# Mutating an antibody against a winged helix-turn-helix domain

An arginine on one of the target's helices sits where the starting antibody's heavy and light chains meet. The target is a winged helix-turn-helix domain-containing protein from Bacteroidota, possibly just one domain of it, and the binder is an antibody Fv.

Target: MFTLGPVLFDAKNRKLIINGKTIDLTGTESRVLLIFASSPNKTVERSRLQKEIWEDEGVIVGRSLDMFISKLRKKLEPDPNINIVVIRGKGYRLEVNS

Starting antibody: VH: QVQLQESGPGLVKPSETLSLTCTVSGGSISSGYYYWGWIRQPPGKGLEWIGSINYRGTTDYNPSLKSRVTISVDTSKNQFSLKMNSMTAADTAVYYCARDGGGDDDYDDGDFVSALDYWGQGTLVTVSS VL: QSALTQPPSVSGAPGQRVAISCTGSSANSDLELIIHWYQQLPRTAPKLLIYGDDKRPSGVPDRFSGSQSGTSASLVITGLQPEDEADYFCQSLDFRLSADVFGTGTKVTVL

All structures and binding changes here are computed, with a prediction model scoring the interface in place of an experiment. Each candidate is compared with the template, the best design so far. Antibody residues are labelled heavy or light and numbered sequentially along each chain; all other residues are the target's.

The arginine is Arg63. Nearby lie Met67 and Phe68, the polar pair Thr26 and Thr28, and a loop carrying Arg88.

## Light E32R

What does reversing a charge in CDR-L1 do?

Prediction: The candidate ranks worse. Light Glu32 hydrogen-bonds to Thr26 and Thr28 and rests against Phe68, whereas the arginine variant has no reliable pose. The threonine hydroxyls probably prefer an acceptor, which arginine's side chain cannot supply.

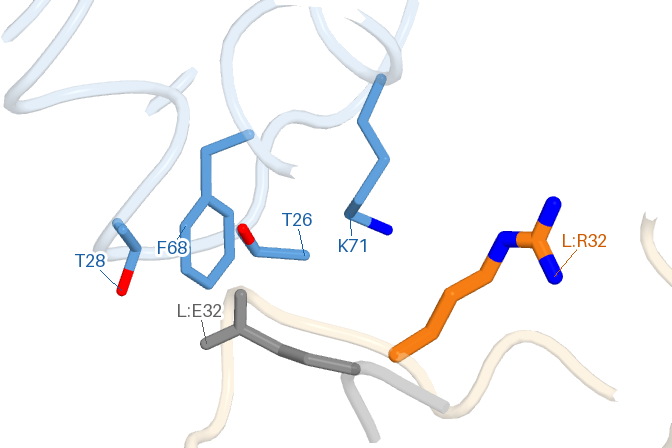
Light E32R overlaid on the template's pose near Thr26, Thr28 and Phe68, with the old side chain gray, the new one orange and target residues blue. Only one of the repeated predictions is pictured each time, with dashes for its possible hydrogen bonds; the text follows the consensus of the predictions, so the two can differ.

## Heavy Y35L and light R96V

How do aliphatic side chains fare at these CDR-H1 and CDR-L3 positions?

Prediction: The pair is inferior by the score. Heavy Tyr35 lies against Arg63, while light Arg96 touches Trp54 and forms a salt bridge with Glu57. The candidate gives up both ring and charge and cannot be placed with confidence. Neither mutation can be blamed separately.

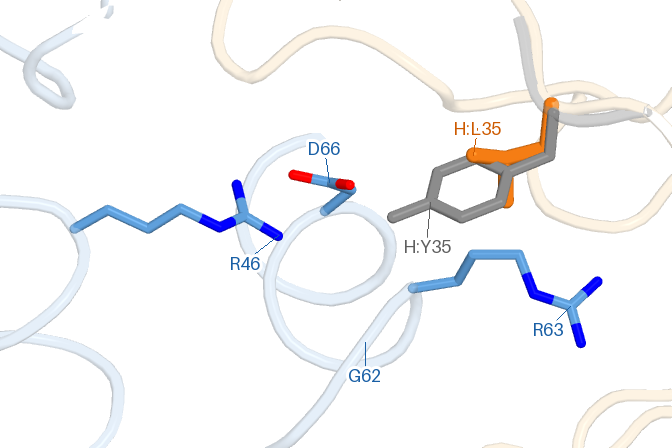
Heavy Y35L overlaid on the template's pose, with Arg46, Arg63 and Asp66.

## Light L97M

Does a more flexible hydrophobic residue matter here in CDR-L3?

Prediction: The mutation is harmless, and the template stays. Leucine and methionine both merely graze Val61, so little seems to depend on their shape. Elsewhere, heavy Asp105 loses its salt bridge to Arg88 without evident cost.

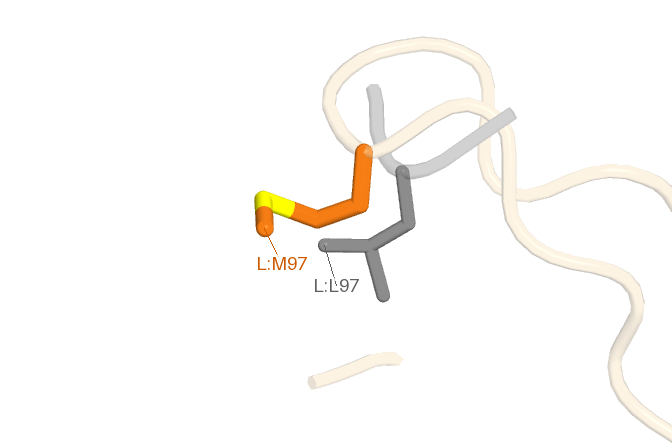
Light L97M, with no target residue near enough to be drawn.

## Light S98W

What happens when tryptophan replaces a CDR-L3 serine?

Prediction: This ranks far worse. Light Ser98 fits against Val61 and hydrogen-bonds to the backbone of Val61 and Arg63. No dependable pose emerges with tryptophan. Its ring is probably too bulky for such a close approach, and the serine hydroxyl is gone.

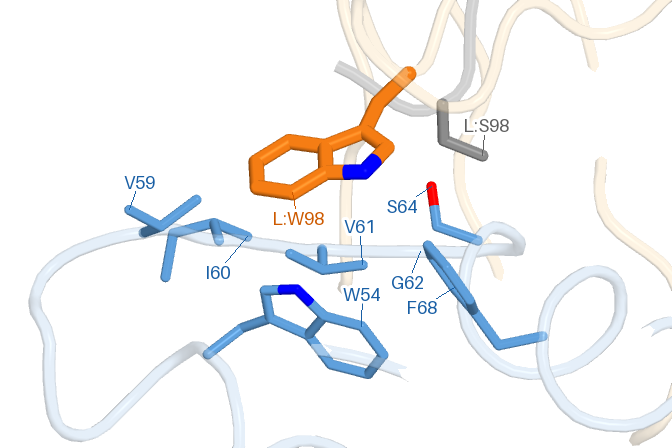
Light S98W with Trp54, Val61, Gly62, Ser64 and Phe68.

## Heavy Y35D

How does aspartate compare with this CDR-H1 tyrosine?

Prediction: It is far inferior by the score. Heavy Tyr35 packs against Arg63, and the aspartate variant finds no convincing pose. An acid might seem a natural partner for arginine, but it lacks the broad ring surface on which an arginine can lie.

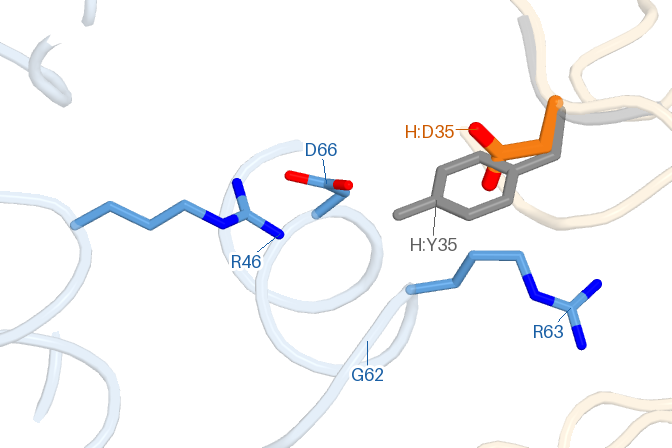
Heavy Y35D overlaid on the template's pose, with Arg46, Arg63 and Asp66.

## Light F95P

What is the effect of proline at this CDR-L3 position?

Prediction: The rank is about the same, so the template is kept. Light Phe95 contacts Trp54, Met67 and Phe68, and its backbone bonds to Ser64. Proline keeps all but the Trp54 contact, which may be enough, even though heavy Asp60 and light Ser98 lose hydrogen bonds to the target's backbone.

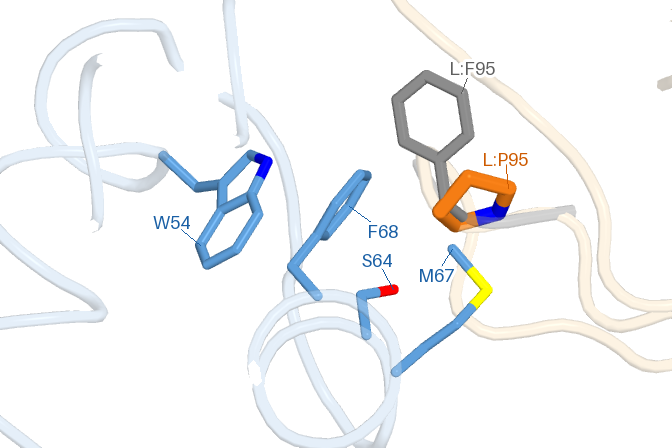
Light F95P with Trp54, Ser64, Met67 and Phe68.

## Heavy Y33E

What does glutamate do in place of this CDR-H1 tyrosine?

Prediction: The mutation is neutral and is not adopted. Packing against Arg88 gives way to a hydrogen bond with the Gly89 backbone, plausibly an even trade. Salt bridges from heavy Asp105 to Arg88 and light Arg96 to Glu57 also disappear, suggesting that neither is essential.

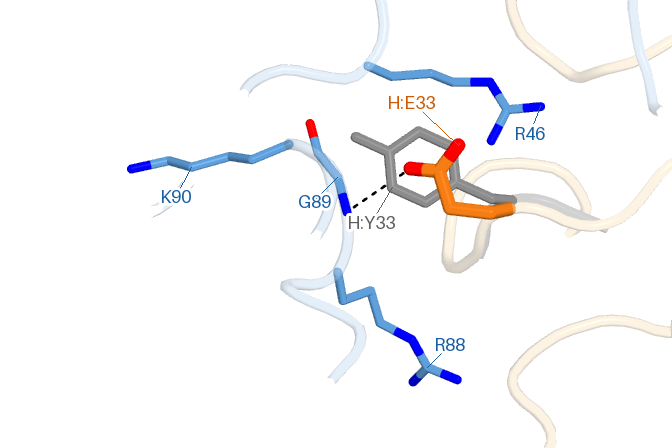
Heavy Y33E near Arg88 and Gly89, with the old binder overlaid on the new pose.

## Heavy Y35E

How does glutamate fare at heavy position 35?

Prediction: It is strongly harmful. The tyrosine's contact with Arg63 is again replaced by an uncertain pose, despite glutamate's longer reach. Leucine, aspartate and glutamate all lack an aromatic ring, which points to the ring's importance, although leucine was tested only in a pair.

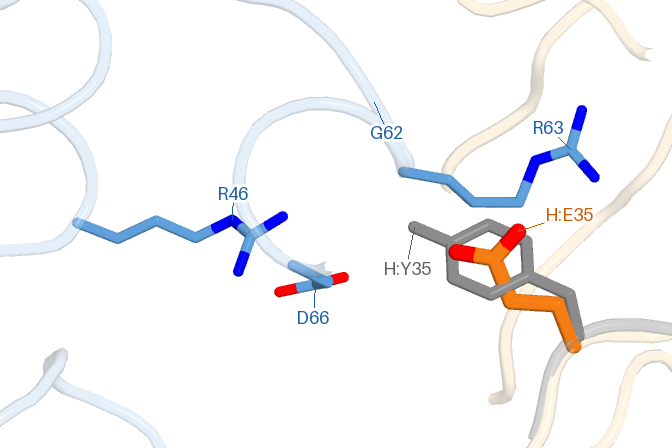
Heavy Y35E overlaid on the template's pose, with Arg46, Arg63 and Asp66.

## Heavy D108N

Does removing a charge from CDR-H3 change anything?

Prediction: The score is essentially unchanged, and the template stands. Heavy Asp108 has no lasting contact with the target, and asparagine only brushes Arg73. This charge appears to contribute little.

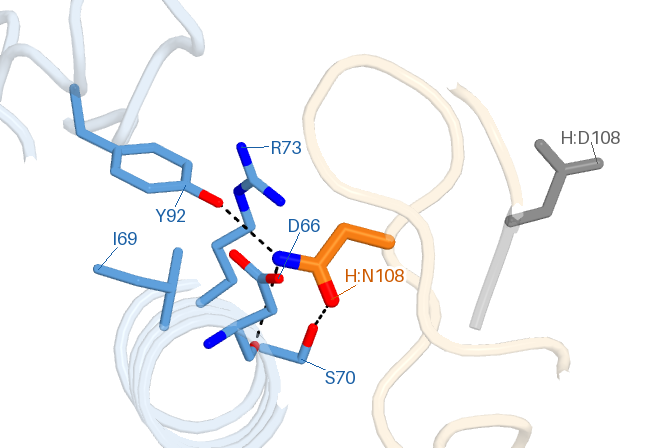
Heavy D108N near Asp66, Ser70 and Arg73, with the old binder overlaid on the new pose.

## Light L31D

What follows when a CDR-L1 leucine becomes aspartate?

Prediction: The candidate ranks better and becomes the template. The leucine has no stable contact, but light Asp31 hydrogen-bonds to Thr26 and Thr28 and packs against Thr26 and Phe68. It takes over the Thr26 bond from light Glu32.

Light Asp30 also gains a salt bridge to Arg14 and a bond to the Gly27 backbone. This better-anchored loop seems to outweigh the like charge of nearby Glu29.

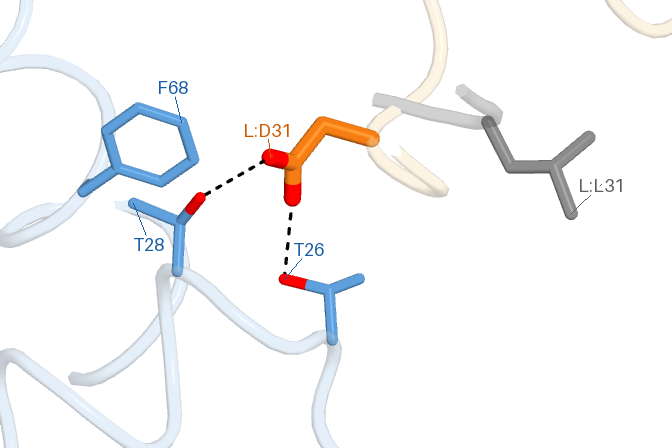
Light L31D with Thr26, Thr28 and Phe68.

## Heavy S30R and F112Y

How do arginine in CDR-H1 and tyrosine in CDR-H3 fare together?

Prediction: The pair is superior by the score, and both are carried forward. Heavy Arg30 keeps the serine's backbone bond to Arg88. Heavy Phe112 has no persistent contact, whereas tyrosine hydrogen-bonds to Arg63, packs against Arg63, Asp66 and Met67, and bonds to Ser70 through its backbone.

Heavy Gly32 and heavy Tyr35 also gain bonds, to Arg88 and Asp66 respectively. The new tyrosine offers a plausible explanation, but neither mutation is tested alone.

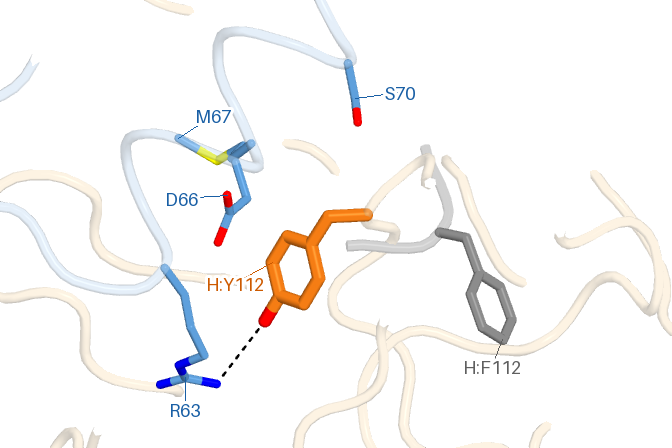
Heavy F112Y near Arg63, Asp66, Met67 and Ser70, with the old binder overlaid on the new pose.

## Heavy V113T

What does exchanging a methyl for a hydroxyl do in CDR-H3?

Prediction: This ranks far better and gives the new template. Heavy Val113 makes no steady contact in the preceding design, threonine only skims Met67, and heavy Tyr112 loses its backbone bond to Ser70. These contacts do not explain the large gain; an effect on loop shape is only a possibility.

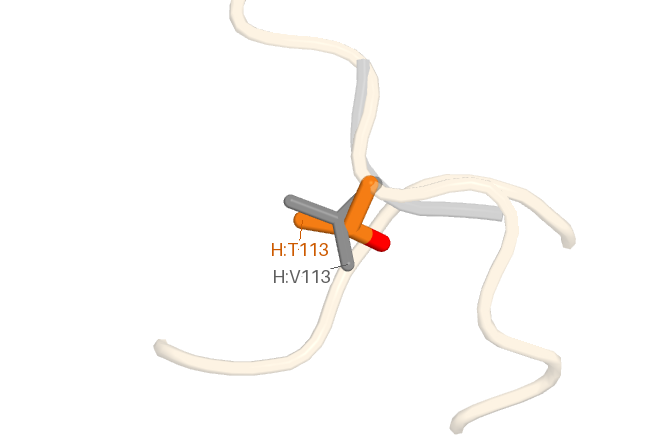
Heavy V113T, with no target residue close enough to appear.

## Heavy G32N and light E32M

What comes of mutating position 32 in both CDR-H1 and CDR-L1?

Prediction: The combination is strongly harmful. Heavy Gly32 bonds through its backbone to Arg88, while asparagine simply leans on it. Light Glu32's backbone bond to Lys71 becomes a glancing contact with methionine. Heavy Arg30 and heavy Tyr33 also lose their hold on Arg88. Adding a side chain to glycine may disturb CDR-H1, but either mutation could be responsible.

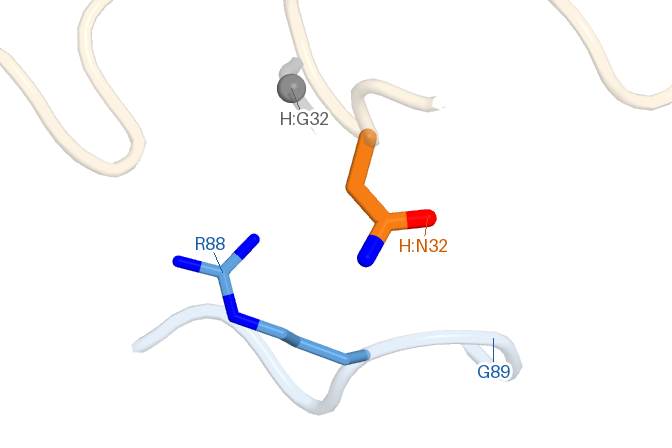
Heavy G32N near Arg88 and Gly89, with the old binder overlaid on the new pose.

## Light I34E

How does an acid compare with this CDR-L1 isoleucine?

Prediction: The candidate ranks worse. Light Ile34 packs against Met67 and Lys71. Glutamate scarcely reaches Met67 and forms no salt bridge with Lys71. The position seems to favor a nonpolar surface over a complementary charge.

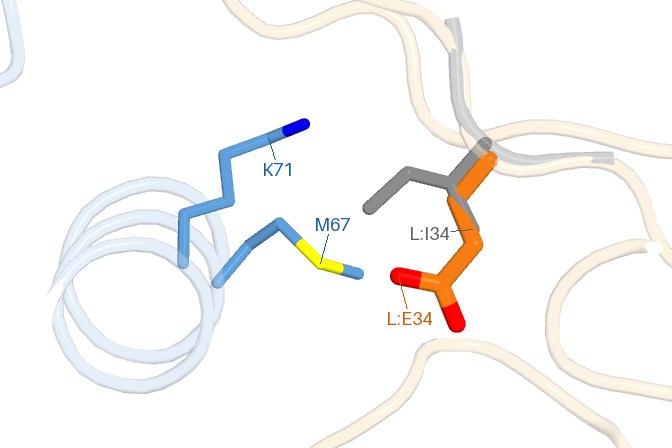
Light I34E with Met67 and Lys71.

## Heavy D60Y

What happens when tyrosine replaces a CDR-H2 aspartate?

Prediction: It is far inferior by the score. Heavy Asp60 holds Arg63 by both a salt bridge and a bond to its backbone. Tyrosine rests against Gly62 and Arg63 without either, and CDR-H1 loses backbone bonds to Arg88. Packing apparently cannot replace the carboxylate here.

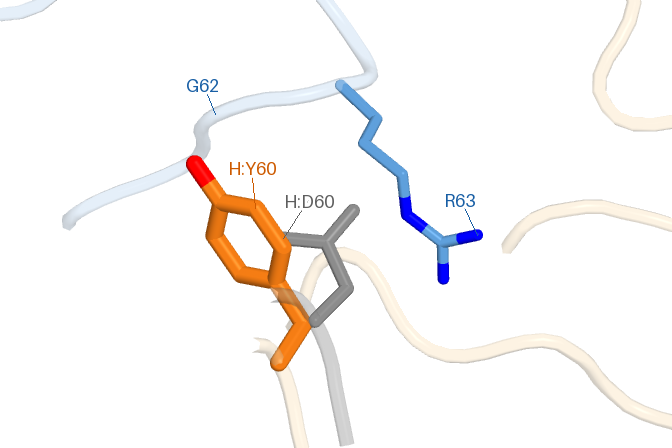
Heavy D60Y with Gly62 and Arg63.

## Light L93T

How does threonine fare in place of this CDR-L3 leucine?

Prediction: The mutation is very harmful. Light Leu93 sits against Arg63 and Met67, and with threonine the model settles on no trustworthy pose. The shorter, more polar side chain probably leaves that space poorly filled.

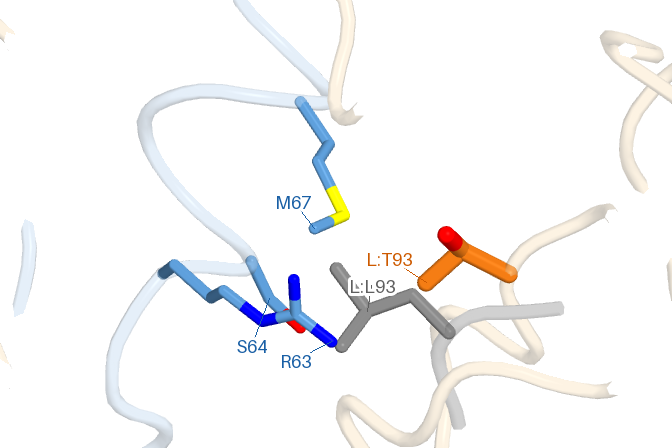
Light L93T with Arg63, Ser64 and Met67.

## Light I34F and F95M

What do these hydrophobic exchanges in CDR-L1 and CDR-L3 do together?

Prediction: The candidate ranks far worse. Both positions keep Met67 but lose Lys71, although light Met95 retains Phe68 and the backbone bond to Ser64. Heavy Tyr112 also loses its hydrogen bond to Arg63. Shape may matter as well as hydrophobicity. Proline's earlier tolerance at light 95, on a different template, does not settle which mutation is responsible.

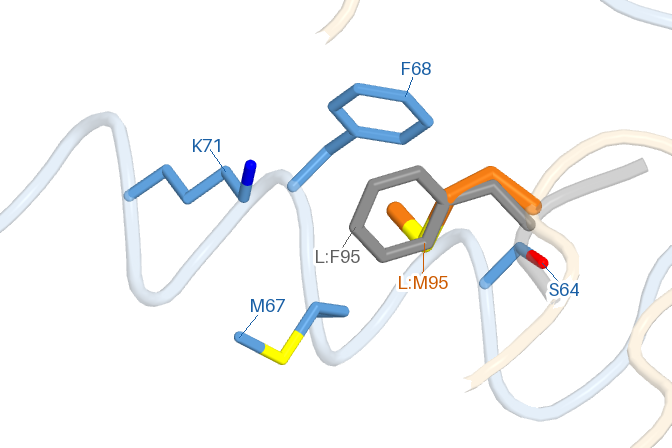
Light F95M with Ser64, Met67, Phe68 and Lys71.

## Light D31N

How does the amide compare with the acid at this CDR-L1 position?

Prediction: Asparagine is far inferior by the score. Light Asp31 bonds to Thr26 and Thr28 and touches Phe68, but asparagine, like the original leucine, holds no steady contact. A new bond from light Asp30 to Thr28 does not compensate. The carboxylate, a stronger hydrogen-bond acceptor, appears to matter more than its proximity to Glu29.

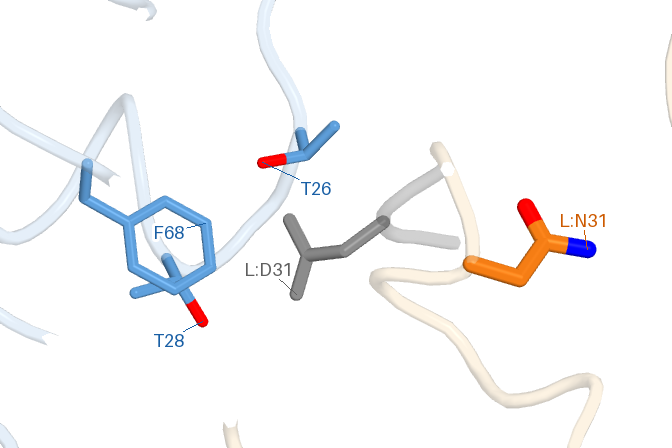
Light D31N with Thr26, Thr28 and Phe68.

## The resulting design

The best design carries light L31D and heavy S30R, F112Y and V113T. It ranks far better than the start, and its interface is predicted with confidence.

Final antibody: VH: QVQLQESGPGLVKPSETLSLTCTVSGGSIRSGYYYWGWIRQPPGKGLEWIGSINYRGTTDYNPSLKSRVTISVDTSKNQFSLKMNSMTAADTAVYYCARDGGGDDDYDDGDYTSALDYWGQGTLVTVSS VL: QSALTQPPSVSGAPGQRVAISCTGSSANSDDELIIHWYQQLPRTAPKLLIYGDDKRPSGVPDRFSGSQSGTSASLVITGLQPEDEADYFCQSLDFRLSADVFGTGTKVTVL

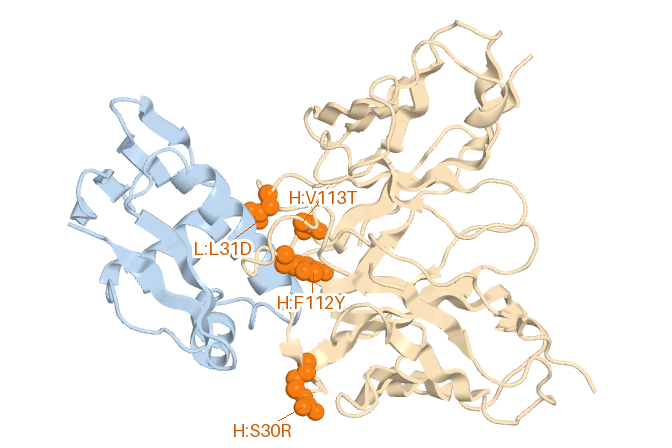
The whole final complex, with the target pale blue, the binder pale orange and side chains that differ from the start as orange spheres.

## What this target wants from a binder

The predictions favor surrounding Arg63 with acids and packing surfaces, each in its own place. Heavy Asp60, heavy Asp100 and light Asp100 supply salt bridges, while heavy Tyr35, heavy Tyr112 and light Leu93 pack against it. Small light Ser98 bonds to the adjacent backbone.

At Thr26 and Thr28 they favor a carboxylate, best supplied by light Asp31, with light Asp30 reaching Arg14. Around Met67, Phe68 and Lys71 they favor the nonpolar light Ile34 and light Phe95. CDR-H1 holds Arg88 largely through its backbone, and heavy Asp111 pairs with Arg73. Threonine is strongly preferred to valine at heavy 113, for reasons the contacts leave open.

The predictions argue against acids at heavy 35 or light 34, bulky rings at heavy 60 or light 98, threonine at light 93, asparagine at light 31 and arginine at light 32. Heavy 33, heavy 108 and light 97 look more forgiving, at least for the substitutions tried on the starting design.